An arginine on a loop, flanked by a glycine and a glutamate, was the landmark of this site on the mRNA interferase RelE/StbE from Burkholderiaceae. Nearby lay a strand surface bearing leucines and the start of a helix. The binder was an antibody Fv, and we will follow it step by step, comparing each variant with the baseline, the best design up to that point. Every structure and every change in binding was computed, and none was measured.

The target sequence: MYQIEFTRQAAQALRTMPRNIAATLRTKIDALSVDPYAPNANAKKLQGREGYRLRVGDWRVLYQLEDDRLIVLVLAIKPRGSAYQ

The starting Fv: VH: EVQLQESGPSLVKPSQTLSLTCSVTGDSVTRMKWSWIRKFPGNKLEYMGYIKRTGDTYYHPSLKSRISITRDTSKNQHYLQLSSVTTEDTATYYCANGTGSYWGEGTLVTVSA VL: DIVLTQSPATLSVTPGDSVSLSCRASQSIENALHWYQQKSHESPRLLIKYALNSLSGIPSRFSGSGSGTDFTLSINSVETEDFGMYFCQQTFAYNRTFGGGTKLEIK

Modelled complex:
């Protein structure tokens, strides 16, 4: 089972959004810990760069897998309209 | 603890193929990306490429015609082959994991007639 | 290729000084900038990942800042063990690149 870690940037994003949205995002992010490689219609590999994104409503969660440490590293959390990714 | 160790010849003649092995120990290594990096005289680092756990590779464009990165998962080993070497390929060669948190000790390879 | 320009090339300081090392990217790399230390006869050591995030075991005097194109590694109160080379690396593009390095040396 993977552990979830957040970069400082991602943790800051969670702190600045409404608590109900942050709770929903956290629940969906935590679901990755069981098997981040399991099929997930909302998870895709990023194009042109390394990493993955998880779509949660109007938000994108960018993450990396550190398989050597069994870590899902959440890199950033962005509104869908704020990025072209 | 993950440990990486490079091995192979320290001297290679021009036009030959440089072949190096990276041996990996530790419990979590089967899912990692494995990279090769080299450091030239004068402290310039070059990321050469990597192989993913799926077997897919990425190579630096300047090396694409000469480089091959392969693996043997049963031996926990990853290999670098660089063909048609010249003296400009003289460098210290490192293997590392994809995130750069584990590095081998490095091995100096000199290309000289 | 994304070019990373490090400045200055050399920093000569006395232990106890605080310093800042600069890394500039030729295009935005968001937060995908990492800092390595390499002392003489050692392998590179990852200090900071994704601009701001120190690895476990890295002394608190090391900190990273910046995003986009401009990044800084700060060392508060340099210790004698800190002298050596410092490299930045980007992983935004698949063609990962390193900066040219900054040598931190004793004055």
């Amino acid at each position: 089972m993977y552990q979830i870690e957040f970069t400082r940037q991602a943790a800051q994003a969670l702190r600045t959004m409404p608590r109900n949205i942050a709770a929903t995002l956290r629940t969906k992010i935590d679901a990755l810990s069981v098997d981040p490689y399991a099929p997930n219609a909302n998870a895709k590999k990023l194009q042109g760069r390394e990493g993955y994104r998880l779509r949660v409503g109007d938000w994108r969660v960018l993450y990396q897998l550190e398989d050597d440490r069994l870590i899902v590293l959440v890199l950033a959390i962005k509104p869908r309209g704020s990025a072209y990714q | 603890e993950v440990q990486l160790q490079e091995s192979g010849p320290s001297l290679v003649k021009p036009s030959q193929t440089l072949s190096l092995t990276c041996s990996v120990t530790g419990d979590s290594v089967t899912r990692m990306k494995w990279s090769w990096i080299r450091k030239f005289p004068g402290n310039k680092l070059e990321y050469m490429g990597y192989i993913k756990r799926t077997g897919d590779t990425y190579y630096h464009p300047s090396l694409k015609s000469r480089i091959s990165i392969t693996r043997d998962t049963s031996k926990n080993q990853h290999y670098l082959q660089l063909s048609s070497v010249t003296t400009e390929d003289t460098a210290t060669y490192y293997c590392a994991n994809g995130t750069g948190s584990y590095w081998g000790e490095g091995t100096l390879v000199t290309v000289s007639a | 290729d994304i070019v990373l320009t490090q400045s200055p090339a050399t920093l000569s300081v006395t232990p106890g000084d605080s310093v800042s090392l600069s890394c500039r990217a030729s295009q935005s790399i968001e937060n995908a900038l990492h800092w390595y230390q390499q002392k003489s006869h050692e392998s590179p050591r990852l200090l900071i990942k994704y601009a701001l995030n120190s690895l476990s075991g890295i002394p608190s005097r090391f900190s990273g800042s910046g995003s986009g194109t401009d990044f800084t590694l700060s060392i508060n109160s340099v210790e004698t063990e800190d002298f050596g080379m410092y490299f930045c690396q980007q992983t935004f593009a698949y063609n990962r690149t390193f900066g040219g390095g900054t040598k931190l040396e004793i004055k």

Binder residues carry HC or LC, for heavy or light chain, and residues without a chain label belong to the target. Numbering runs sequentially along each chain.

## Step 1: LC 52

LC Leu52Tyr left the antibody a much weaker predicted binder. The leucine, in CDR-L2, had rested against Gln9 on the target's helix. With tyrosine there, no reliable binding arrangement emerged. The ring may have been too large for that spot, but we had no contacts to check this against. The leucine stayed.

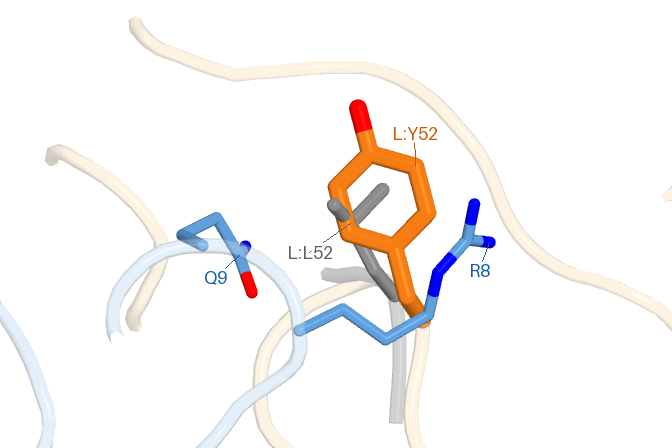
LC Leu52Tyr beside the target's Arg8 and Gln9, with the old side chain gray, the new one orange and target residues blue. Only one of the repeated predictions is pictured each time, with dashes for its possible hydrogen bonds; the description keeps to bonds found in a majority of the models.

## Step 2: HC 28

The outcome of HC Ser28Pro was a complex of about the same predicted stability. This CDR-H1 serine had only grazed Asp68, and proline made no lasting contact, so there was apparently little to lose. The baseline stood.

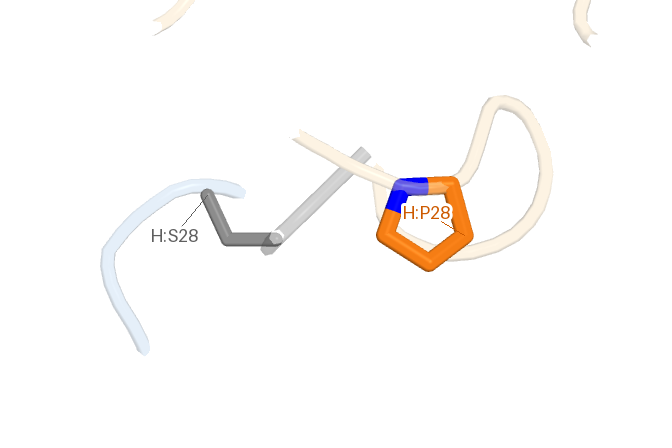
HC Ser28Pro, with the old binder laid onto the new pose and no target residue close enough to draw.

## Step 3: LC 52 and 53

Carrying LC Leu52Asp/Asn53Asp, the complex appeared more stable than the baseline in the prediction. LC 52 traded its contact with Gln9 for one with Arg8. LC 53 still lay against Thr7 and hydrogen-bonded to the Arg8 backbone, but lost its bond to Gln9. Nearby, LC Asn31 gained a hydrogen bond to Thr7, while LC Tyr50 lost its backbone bond to Gln9.

Negative charge plausibly suited an arginine at the start of a helix, though this step could not divide the credit between the two replacements. Both entered the baseline.

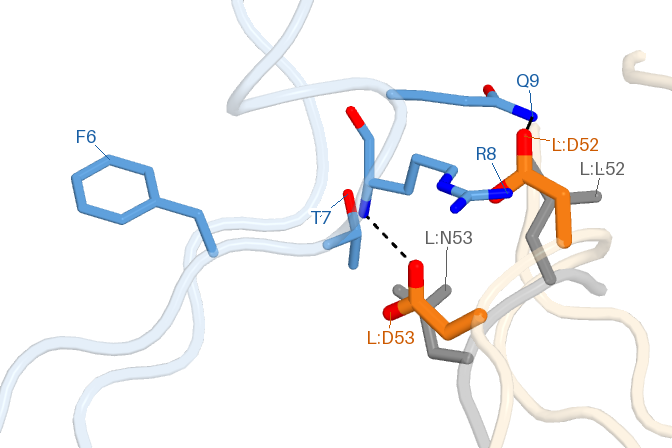
LC Leu52Asp/Asn53Asp with the target's Phe6, Thr7, Arg8 and Gln9.

## Step 4: LC 91

LC Thr91Trp made for a weaker predicted binder. The threonine, in CDR-L3, had brushed Gln64. Tryptophan, for all its size, only brushed Gln64 and Glu50, and LC Tyr94 lost its contact with Gly48. The added bulk may have disturbed its neighbor without finding a surface of its own. Threonine was retained.

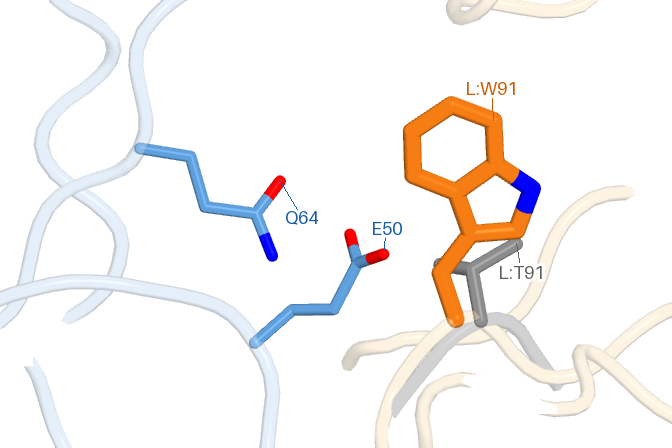
LC Thr91Trp with the target's Glu50 and Gln64.

## Step 5: LC 30

LC Glu30Leu was predicted to stabilize the complex. Notice what was given up: this CDR-L1 glutamate had formed a salt bridge with Arg49, our landmark arginine. Leucine settled against Leu62 on a target strand. An exposed salt bridge competes with water and can be worth little, so covering a nonpolar patch was probably the better trade. The leucine was carried forward.

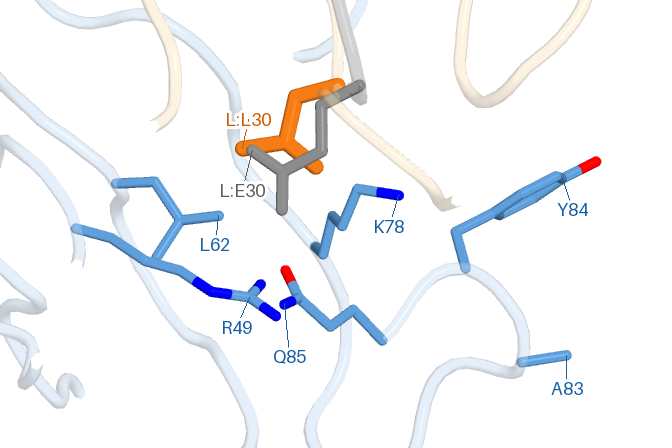
LC Glu30Leu with the target's Arg49, Leu62, Lys78, Ala83, Tyr84 and Gln85.

## Step 6: HC 53

With HC Arg53Trp, the modelled complex appeared about as stable as the baseline. The arginine, in CDR-H2, had scarcely reached Asp67. Tryptophan lay against that residue and hydrogen-bonded to it, and HC Arg31 met it too, while LC Asp52 lost a contact with Gln9. These new contacts brought no net benefit, and the arginine stayed.

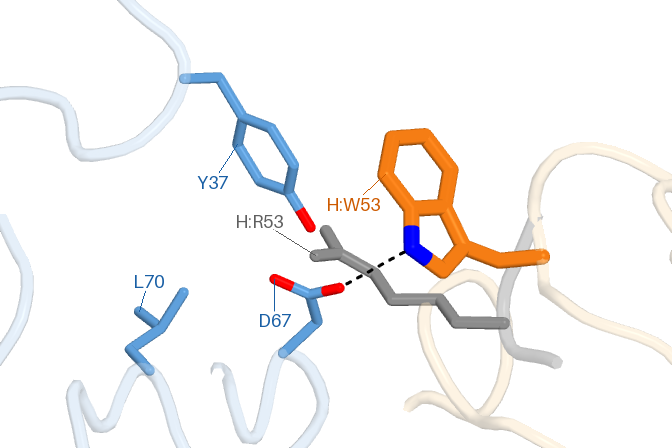
HC Arg53Trp with the target's Tyr37, Asp67 and Leu70.

## Step 7: LC 92

LC Phe92Asp left the antibody a stronger predicted binder. The phenylalanine, in CDR-L3, had leaned on Arg49. Aspartate formed a salt bridge with it and a hydrogen bond to Tyr84, and its backbone bonded to the backbone of Glu50. Tyr84 also gained a backbone hydrogen bond from LC Ser28 and a contact with LC Leu30.

So Arg49 had an acidic partner again, this time one that also engaged Tyr84, which may explain why the charge paid off here. The aspartate joined the baseline.

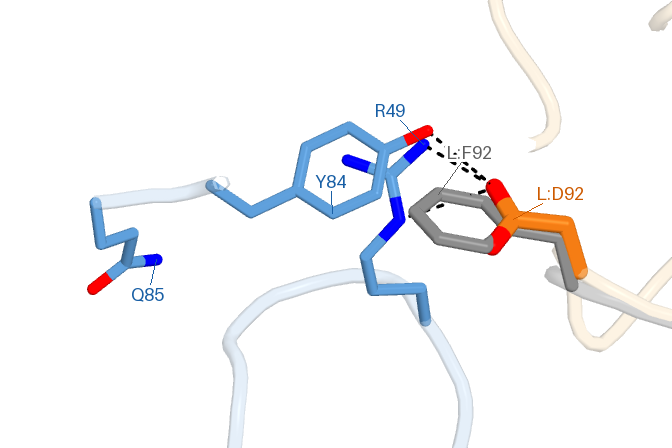
LC Phe92Asp with the target's Arg49, Tyr84 and Gln85.

## Step 8: LC 53

The predicted effect of LC Asp53Asn was to destabilize the complex. This reversed one replacement from step 3. Asparagine kept the contact with Thr7 and the hydrogen bond to the Arg8 backbone, and even added contact with Arg8. Since the two side chains have nearly the same shape, the negative charge was probably what mattered. Aspartate was kept.

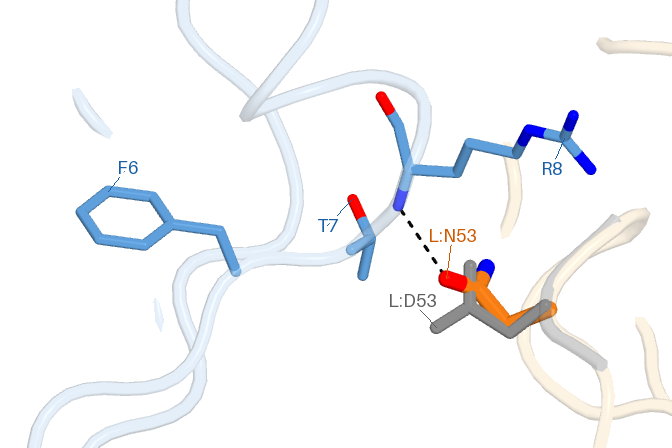
LC Asp53Asn with the target's Phe6, Thr7 and Arg8.

## Step 9: HC 31 and LC 31

Carrying HC Arg31Pro/LC Asn31Asp, the complex appeared far less stable in the prediction. HC Arg31 had been only marginally in touch with Asp68, whereas LC Asn31 had hydrogen-bonded to Thr7 and the Leu75 backbone. The variant had no dependable pose.

Aspartate cannot donate a side-chain hydrogen bond as asparagine does, and proline could have distorted CDR-H1. Either or both might have been responsible, and neither was kept.

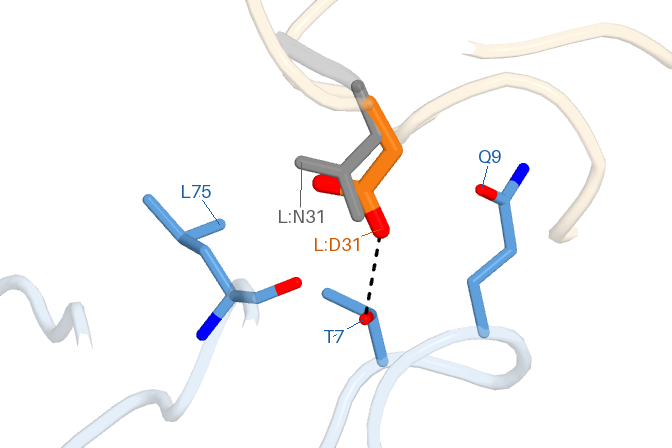
LC Asn31Asp with the target's Thr7, Gln9 and Leu75.

## Step 10: LC 32

LC Ala32Leu gave a stronger predicted binder. The alanine, in CDR-L1, had made no steady contact, while leucine reached Leu75, probably filling a gap over the nonpolar strand surface.

The heavy chain's contacts shifted too. HC Met32 met Asp68, HC Lys33 formed a salt bridge with Glu50, and HC Arg53 formed one with Asp67. Backbone hydrogen bonds from HC Lys33 to Asp68 and from LC Ser28 to Tyr84 were lost. This variant became the baseline.

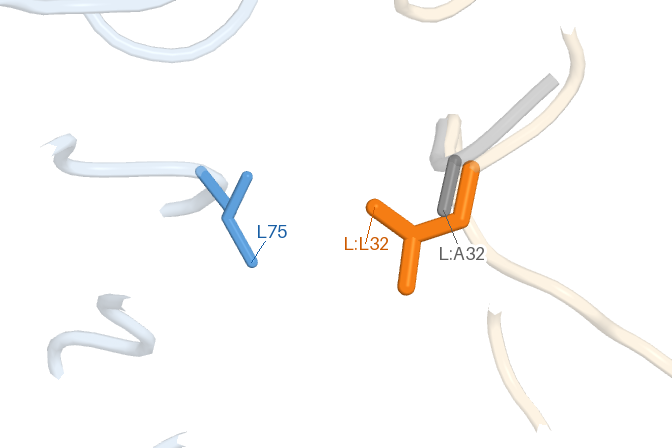
LC Ala32Leu with the target's Leu75.

## Step 11: LC 50

LC Tyr50Pro was computed to destabilize the complex severely. The tyrosine, in CDR-L2, had spread across Thr7, Leu73 and Leu75, and with proline no trustworthy pose was found. Proline could hardly cover the same area and may also have bent the loop. Tyrosine remained.

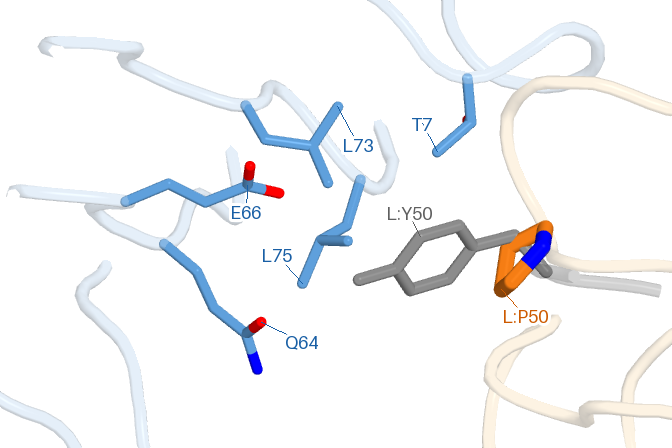
LC Tyr50Pro, with the variant laid onto the earlier design's pose, near the target's Thr7, Gln64, Glu66, Leu73 and Leu75.

## Step 12: HC 30

With HC Thr30Ser, the predicted complex appeared about as stable as the baseline. Neither side chain at this CDR-H1 position held a contact with the target, so dropping a methyl group presumably mattered little. The threonine stayed.

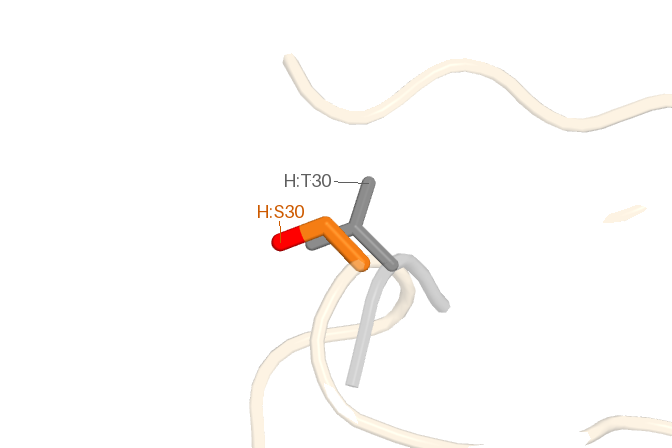
HC Thr30Ser, with no target residue close enough to draw.

## Step 13: HC 53

HC Arg53Lys left an about equally good binder, by prediction. The arginine's contact and salt bridge with Asp67 gave way to a simple contact between lysine and Asp68. Arginine, tryptophan and lysine had now all fared alike here, suggesting that this salt bridge contributed little. The baseline kept its arginine.

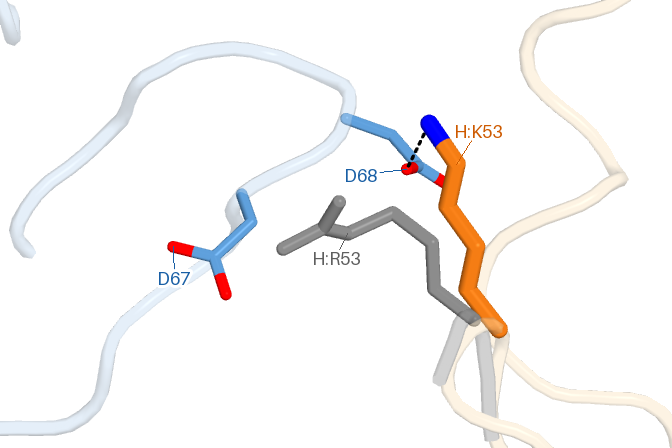
HC Arg53Lys with the target's Asp67 and Asp68.

## Step 14: LC 51

The computed outcome of LC Ala51Asn was a greatly destabilized complex. The alanine had just skimmed Gln9, and asparagine found no steady partner. LC Asp52 lost a hydrogen bond it had by then formed with Gln9, HC Met32 lost Asp68, and HC Arg53 lost its salt bridge. In return, LC Asn31 engaged Gln9 and LC Asp53 gained contact with Arg8.

A larger side chain may have unsettled CDR-L2, but these exchanges did not readily explain so large a loss. Alanine was retained.

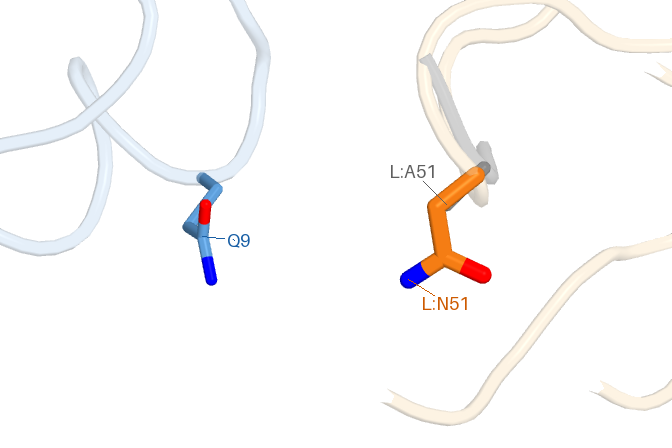
LC Ala51Asn with the target's Gln9.

## Step 15: LC 53

Carrying LC Asp53Tyr, the modelled complex appeared far less stable than the baseline. Tyrosine abandoned Thr7 and the Arg8 backbone, instead hydrogen-bonding to Glu5 and lying against Leu73. LC Asn31 and LC Tyr50 lost Thr7, and LC Asp52 lost its bond to Gln9.

New links from HC Arg53 to Tyr37, LC Lys49 to Glu66 and LC Tyr50 to Gln64 did not compensate. Like asparagine, tyrosine removed the charge, and its bulk seemed to dislodge the neighbors from the helix as well. Aspartate stayed.

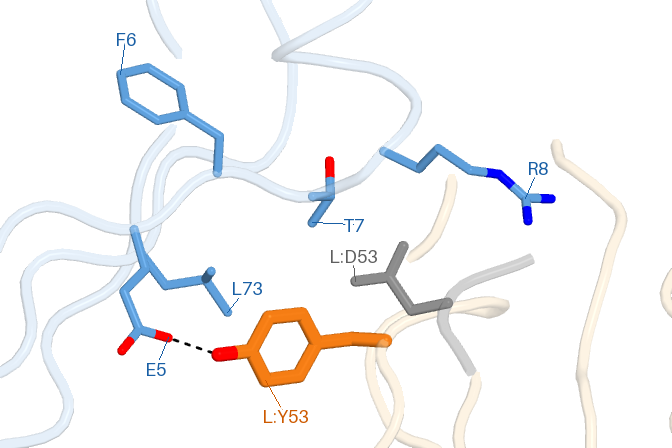
LC Asp53Tyr with the target's Glu5, Phe6, Thr7, Arg8 and Leu73.

## What the target asked for

The best design was the one from step 10, with LC Glu30Leu/Ala32Leu/Leu52Asp/Asn53Asp/Phe92Asp and an unchanged heavy chain. It was predicted to bind far better than the starting Fv.

Its sequence: VH: EVQLQESGPSLVKPSQTLSLTCSVTGDSVTRMKWSWIRKFPGNKLEYMGYIKRTGDTYYHPSLKSRISITRDTSKNQHYLQLSSVTTEDTATYYCANGTGSYWGEGTLVTVSA VL: DIVLTQSPATLSVTPGDSVSLSCRASQSILNLLHWYQQKSHESPRLLIKYADDSLSGIPSRFSGSGSGTDFTLSINSVETEDFGMYFCQQTDAYNRTFGGGTKLEIK

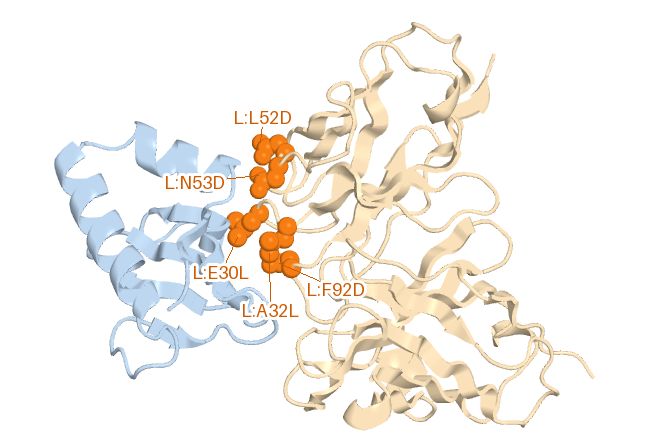
The whole final complex, with the target pale blue, the binder pale orange and side chains that differ from the start as orange spheres.

The predictions favored an interface carried mainly by the light chain, in three patches. At the start of the helix, Thr7 to Gln9, they favored aspartate at LC 53, beside a small alanine at LC 51. Aspartate at LC 52 and the hydrogen-bonding asparagine at LC 31 belonged to this patch, though neither was tested alone.

Over Leu73 and Leu75, they favored nonpolar cover from LC Tyr50 and LC Leu32. Around Arg49 and Tyr84, they favored aspartate at LC 92 and leucine at LC 30, which ended up against Tyr84. LC Tyr94 lay along the Arg49 loop, and LC Arg96 and HC Lys33 paired with Glu50, although these were never varied.

Single replacements at HC 28, 30 and 53 made little predicted difference. The things to avoid, on these predictions, were large rings at LC 52, 53 and 91, proline at LC 50, asparagine at LC 51, and loss of the negative charge at LC 53.